# Nanobody design against a DUF6922 domain-containing protein

The target was a DUF6922 domain-containing protein from unclassified Candidatus Rokubacteria.

Target sequence: MTPACYHALSVSLPATLHPLFWDCQPEDLDPEAHAPFILERVLEYGTLAGARWALGTYGPDRVAVFLRTRGTRTLSRKTLAFWTLLLGLEDEACFEKSSLDHSRRFWNY

Starting nanobody, numbered sequentially along the chain: QVQLVESGGGLVQAGGSLRLSCAASGFTVSKADMYWYRQAPGKEREWVAAIFKFGSDTEYADSVKGRFTISRDNAKNTVYLQMNSLKPEDTAVYYCYVWLGRKYWGQGTQVTVSA

Predicted complex (target, then binder):
């Protein structure tokens, strides 16, 4: 018998997080299939409870991969700084000011 | 007990290819997020690639995207890193990594890319 049905993988998005997903049906979100989108919203706009849920659901290493990839392009600088400090990633090259400034090459504030 | 054993490193000329293997024991690779890291002399360890559990997606550092491919063979409980179009800056010790309530690292395998 092949293991791994999607029911064994189904972790529903808590209802307390649904307001973060104003542009879709939150009940249709699958935390595994839609992980980058969910992480973007929860890390940027979520409360501390949302942050705890994300870390518990994905683990710190998967959140770190998100920060290194999509997160460097989509999260606000304040949010990225908070999460990189929290996870101990602040010295990595992709989070250095020069790397982030390349994507925002026009002006620094 | 959890163990990761890397192999497949070696000396290769720029433009060449290598395939690294990470044989895992003590857990099932398809049920864990698996990672490759590397550390060049005098530099901090940096993330290279990830393959997510349950047949999930892969992700790559920008410096290797398009050249490296992470994969796994569940029957052999092994994760691979196929490295193509190698450059001298890819020279490093490559580590397999998993977090299962604590951090587990392999011993590393040396990759040296000559100009």

All structures and binding effects described here were computed, and none was measured.

## Round 1: Asp33→Asn and Phe54→Arg

The starting nanobody served as the first baseline, the best design so far against which a variant was compared. It received Asp33→Asn in CDR1 and Phe54→Arg in CDR2. Asp33 had only grazed the target's Tyr58 and Arg62, and Phe54 had no consistent contact.

The variant scored far below the baseline and was dropped. No reliable binding pose emerged. Removing a negative charge and adding a positive one near the target's Arg62 may have been unfavorable, but neither swap could be blamed individually.

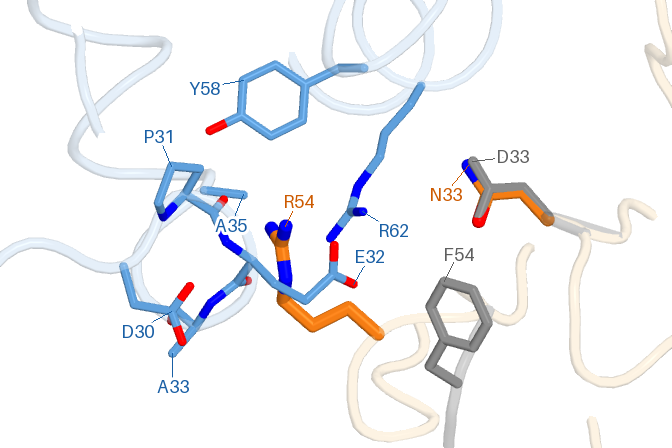
Asp33→Asn and Phe54→Arg are overlaid on the earlier pose near target Glu32, Tyr58 and Arg62, with old side chains gray, new ones orange and target residues blue. These views use one predicted model apiece and draw its polar contacts as dashes; the text counts only contacts that most of the models share.

## Round 2: Phe52→Gln

The binder's Phe52, in CDR2, lay against Arg62 and Val65 on a target helix. Swapping it for glutamine was predicted to be severely damaging.

The model could no longer place the nanobody with confidence. A phenyl ring can cover both a valine and the aliphatic stem of an arginine, and a flexible polar amide probably could not do that job.

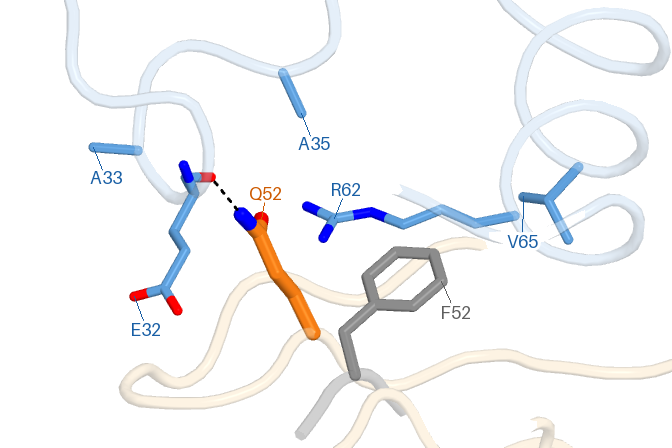
Phe52→Gln is shown with target Glu32, Arg62 and Val65.

## Round 3: Phe54→Gly

Phe54→Gly removed a CDR2 side chain that had no stable hold on the target. Predicted affinity increased, and the variant became the baseline.

Glycine made no lasting contact either, so the contacts did not explain the gain. Shedding an unused ring, or allowing backbone angles that glycine reaches easily, may have helped the loop settle.

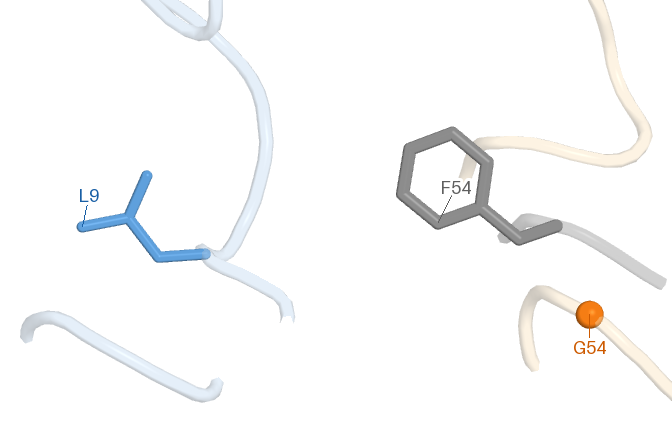
Phe54→Gly is shown with target Leu9.

## Round 4: Trp99→Tyr

In CDR3, Trp99 brushed the target's Asp61. With Trp99→Tyr the design scored above the baseline, and the swap was carried forward alongside Gly54.

Tyrosine touched Asp61 just as lightly. The smaller ring may have fitted this edge of the interface more comfortably, although no new interaction accounted for the improvement.

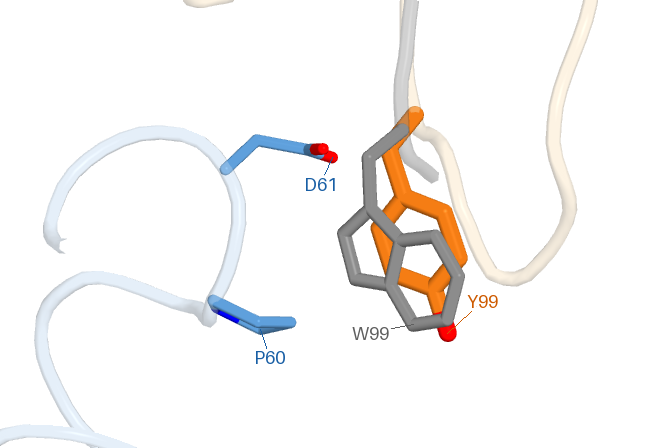
Trp99→Tyr is shown beside target Pro60 and Asp61.

## Round 5: Tyr35→Ser

The binder's Tyr35, in CDR1, rested against the target's Asp61 and Val65 and hydrogen-bonded to the backbone of Arg62. Predicted affinity decreased sharply with Tyr35→Ser.

The variant had no dependable pose. Serine retained a hydroxyl, but on a side chain presumably too short to reach the helix or fill the space left by the ring.

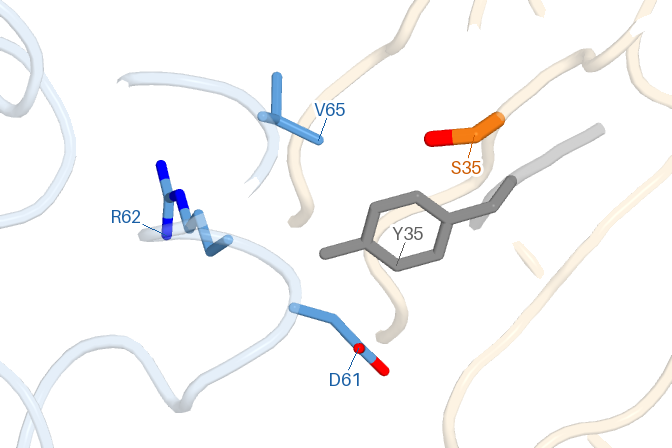
Tyr35→Ser is shown with target Asp61, Arg62 and Val65.

## Round 6: Asp33→Asn and Tyr99→Trp

This round paired Asp33→Asn with Tyr99→Trp. In the baseline, Asp33 skimmed the target's Tyr58 and Arg62, while Tyr99 skimmed Asp61. The pair scored below the baseline and was not kept.

Asn33 preserved the same faint contacts, and Trp99 now leaned on the target's Gly59 and Pro60. That extra packing did not yield a better design. Undoing the gain of round 4 could explain the decline, leaving the effect of Asn33 uncertain.

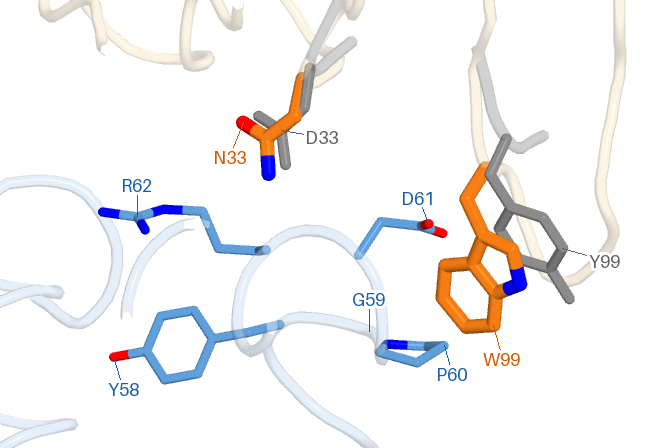
Tyr99→Trp and Asp33→Asn are shown with the target stretch from Tyr58 to Arg62.

## Round 7: Asp33→Arg

Asp33→Arg reversed the charge of a binder residue in marginal contact with the target's Tyr58 and Arg62. The swap was predicted to be highly damaging.

No convincing complex was modelled. A long, positive side chain beside the target's Arg62 could have caused both repulsion and crowding, which would explain why so light a contact proved so sensitive.

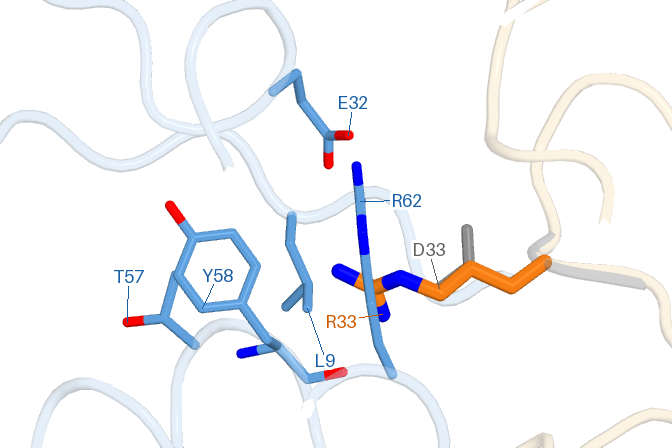
Asp33→Arg is overlaid on the earlier pose near target Glu32, Tyr58 and Arg62.

## Round 8: Phe52→Ile

Isoleucine replaced the binder's Phe52, whose ring spanned the target's Arg62 and Val65. Predicted affinity decreased, and phenylalanine stayed.

The complex still formed in the model, but Ile52 only glanced off Arg62 and lost Val65. Hydrophobicity alone seemed insufficient, since the shorter, branched side chain lacked the ring's reach and flat face.

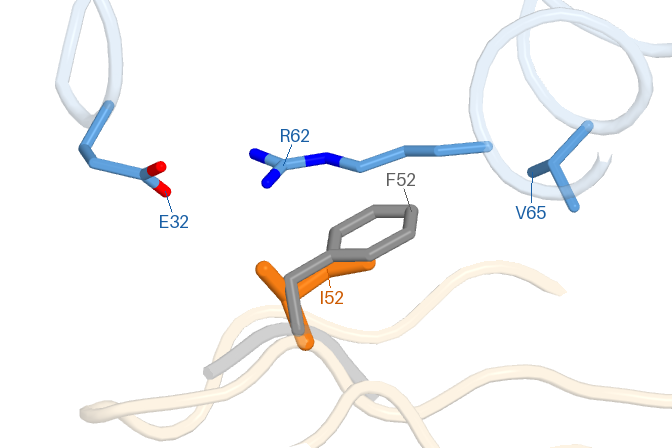
Phe52→Ile is shown with target Glu32, Arg62 and Val65.

## Round 9: Phe52→Met

Phe52→Met put a long, flexible side chain in place of the same ring against the target's Arg62 and Val65. This variant scored below the baseline.

Met52 nestled against Arg62 but missed Val65. Both aliphatic replacements had therefore given up the valine, suggesting that the ring's value lay in covering the two target residues at once.

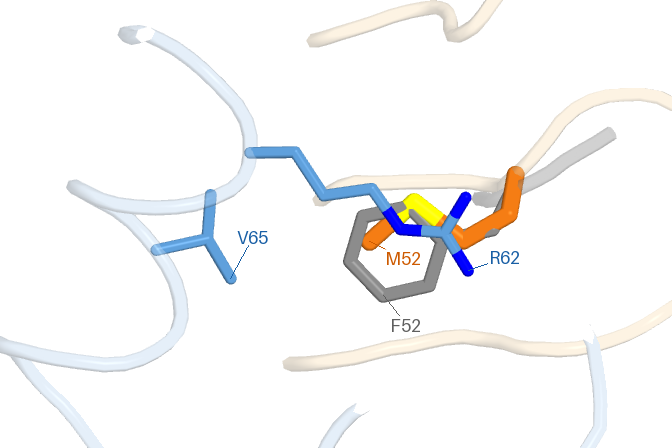
Phe52→Met is shown against target Arg62 and Val65.

## Round 10: Tyr35→Phe

Tyr35→Phe removed the hydroxyl from the binder residue that contacted the target's Asp61 and Val65 and bonded to the Arg62 backbone. The swap was predicted to be tolerated, with essentially no change, and the baseline retained tyrosine.

Phe35 lost the hydrogen bond but kept the packing against Asp61 and Val65. Set beside the serine result, this implied that the ring supplied most of the benefit. A hydrogen bond can add little overall when its partners must first give up water.

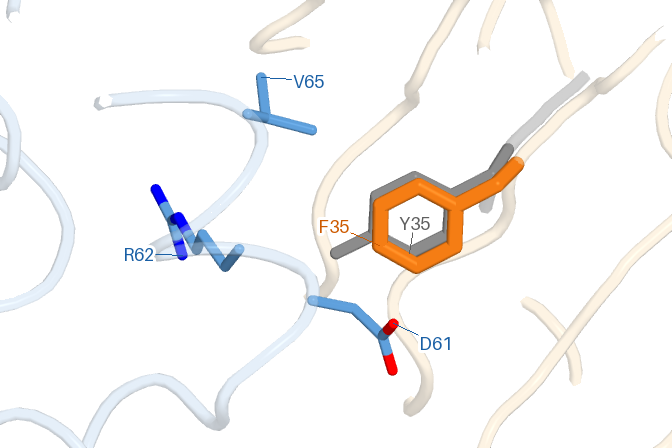
Tyr35→Phe is shown with target Asp61, Arg62 and Val65.

## Round 11: Lys53→Arg

The binder's Lys53, in CDR2, held its positive charge close to the target's Arg62. With Lys53→Arg, predicted affinity was about unchanged, and the swap was not adopted.

The pose shifted, and Arg53 lay against the target's Tyr6 and Leu9 while hydrogen-bonding to the backbone of His7. These new contacts brought no net gain, perhaps because the rearrangement cost as much as they offered.

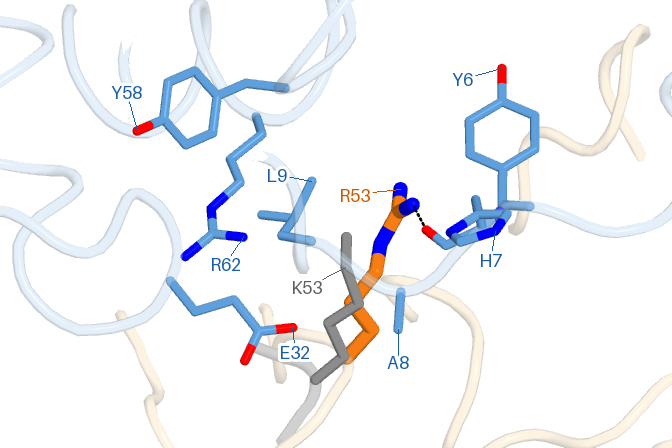
Lys53→Arg is shown with target Tyr6, His7, Leu9 and Arg62.

## Round 12: Phe52→Glu

Phe52→Glu introduced an acid where the binder's ring met the target's Arg62 and Val65. The design scored far below the baseline.

Its position on the target could not be established. Glutamate might in principle have paired with Arg62, but it behaved like glutamine, reinforcing the inference that this spot needed a nonpolar surface.

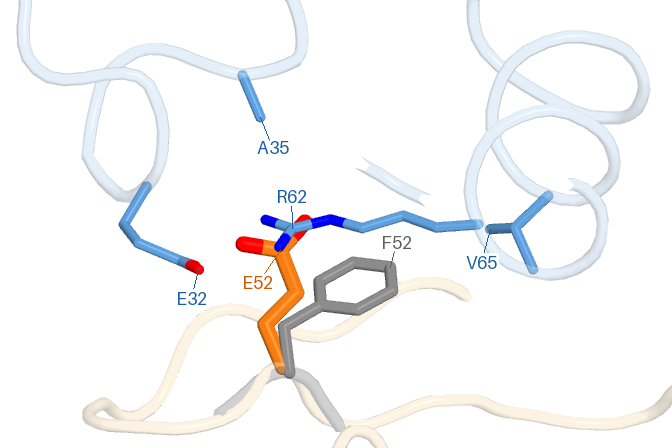
Phe52→Glu is overlaid on the earlier pose near target Glu32, Arg62 and Val65.

## Round 13: Glu59→Thr and Leu100→Asp

The binder received Glu59→Thr in CDR2 and Leu100→Asp in CDR3. Glu59 had rested on the target's Val65, whereas Leu100 had no persistent contact. The combination scored about level with the baseline and was set aside.

Thr59 only brushed the target's Val65 and Thr69, Asp100 found no steady partner, and the binder's Phe52 lost its contact with Val65. Either that packing was less important than rounds 8 and 9 suggested, or a benefit elsewhere offset its loss.

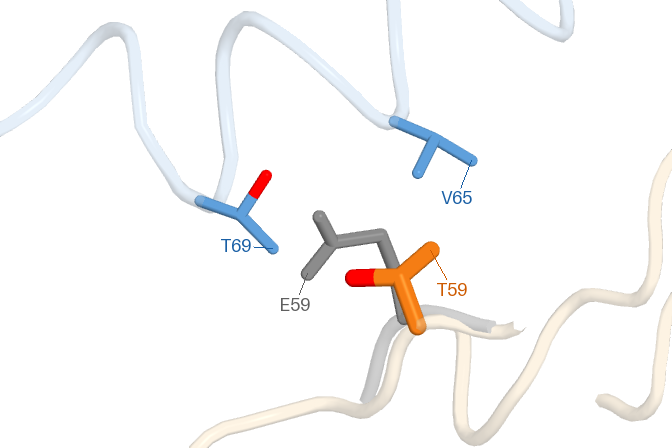
Glu59→Thr is shown with target Val65 and Thr69.

## Round 14: Ser56→Gly and Leu100→Gln

Ser56→Gly in CDR2 was combined with Leu100→Gln in CDR3. Neither original residue engaged the target consistently. Together the swaps were predicted to be advantageous, and both entered the baseline.

Neither new residue gained a stable contact, so any explanation was indirect. Glycine may have eased the CDR2 turn, or glutamine may have suited an exposed position better than leucine. Their contributions could not be separated.

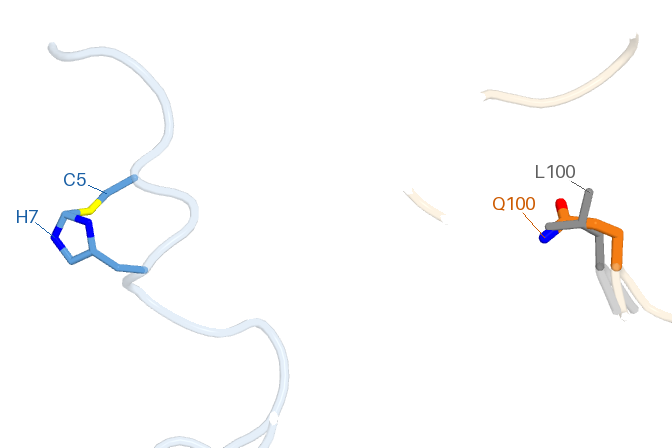
Leu100→Gln is shown with target Cys5 and His7.

## Round 15: Asp33→Asn and Gly54→Ile

Asp33→Asn came with Gly54→Ile in this round. The binder's Asp33 lightly touched the target's Tyr58 and Arg62, and Gly54 had no regular contact. Predicted affinity decreased steeply.

The model found no trustworthy pose. Asn33 had been compatible with a defined complex in round 6, so suspicion fell on the branched isoleucine, which could have strained the loop. An effect of the combination remained possible.

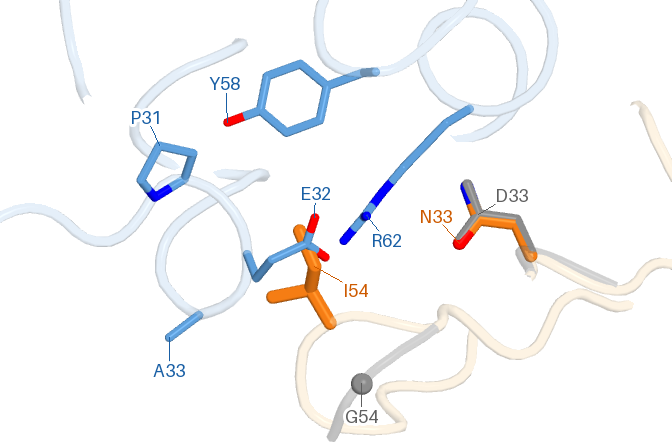
Asp33→Asn and Gly54→Ile are overlaid on the earlier pose near target Glu32, Tyr58 and Arg62.

## Round 16: Tyr35→Lys and Phe52→His

Tyr35→Lys and Phe52→His altered two binder rings together. Tyr35 had contacted the target's Asp61, Val65 and Arg62 backbone, and Phe52 had covered Arg62 and Val65. The pair was predicted to be very damaging.

No well-defined complex remained. Lysine lacks a ring and histidine's is small and polar, so the nonpolar cover over Val65 was probably lost, though neither swap was tested alone.

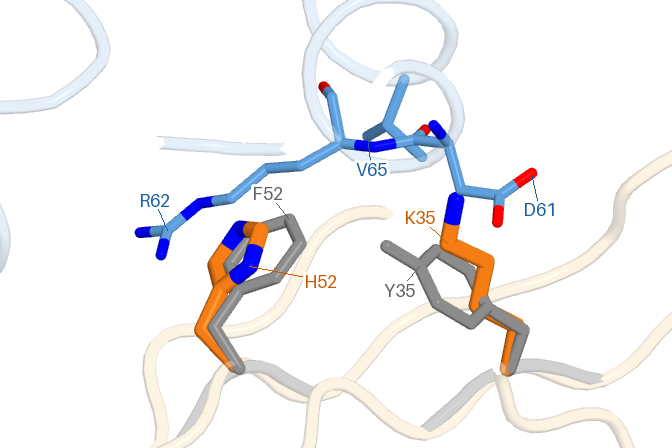
Tyr35→Lys and Phe52→His are overlaid on the earlier pose beside target Asp61, Arg62 and Val65.

## Round 17: Tyr35→Gln

Glutamine replaced the binder's Tyr35, which lay on the target's Asp61 and Val65 and bonded to the Arg62 backbone. The variant scored far below the baseline.

It could not be placed reliably. Glutamine offered more reach than serine and could form hydrogen bonds, yet it fared similarly, again pointing to the aromatic ring as the important feature.

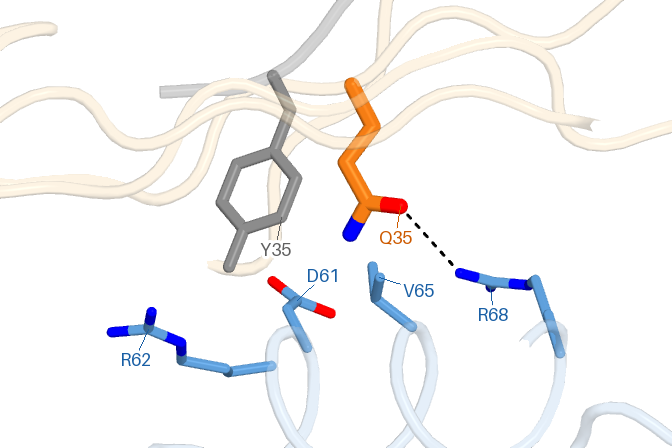
Tyr35→Gln is shown with target Asp61, Arg62, Val65 and Arg68.

## The resulting design

The best design was that of round 14, carrying Phe54→Gly, Ser56→Gly, Trp99→Tyr and Leu100→Gln. It scored far above the starting nanobody and had a confidently predicted interface, although none of these swaps added a firm contact.

Final sequence: QVQLVESGGGLVQAGGSLRLSCAASGFTVSKADMYWYRQAPGKEREWVAAIFKGGGDTEYADSVKGRFTISRDNAKNTVYLQMNSLKPEDTAVYYCYVYQGRKYWGQGTQVTVSA

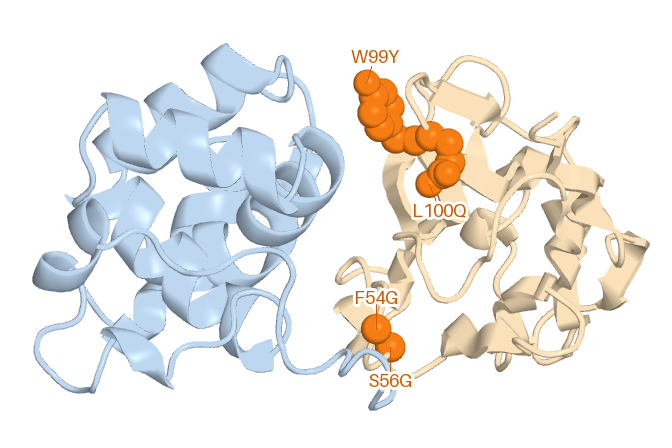
The whole final complex is shown with the target pale blue, the binder pale orange and side chains that differ from the start as orange spheres.

## What the predictions favored for this target

The predictions favored aromatic cover over the target's helical surface at Asp61, Arg62, Val65, Arg68 and Thr69. Binder position 35 needed a ring, with tyrosine and phenylalanine about equivalent. Position 52 did best with phenylalanine, as aliphatic side chains lowered predicted affinity and polar ones lowered it greatly.

The binder's framework Trp47 lay against the target's Val65, Arg68 and Thr69, and its Tyr97 contacted and hydrogen-bonded to Asp61. Neither was varied, so their importance rested on the modelled structure alone. The binder's Glu59 also met Val65 but appeared replaceable, at least alongside Asp100.

Around this core, the models preferred glycine to phenylalanine at binder position 54, tyrosine to tryptophan at 99, and Gly56 with Gln100 as a pair. They argued against polar replacements for the rings at 35 and 52, against arginine at 33, and against combining Asn33 with arginine or isoleucine at 54.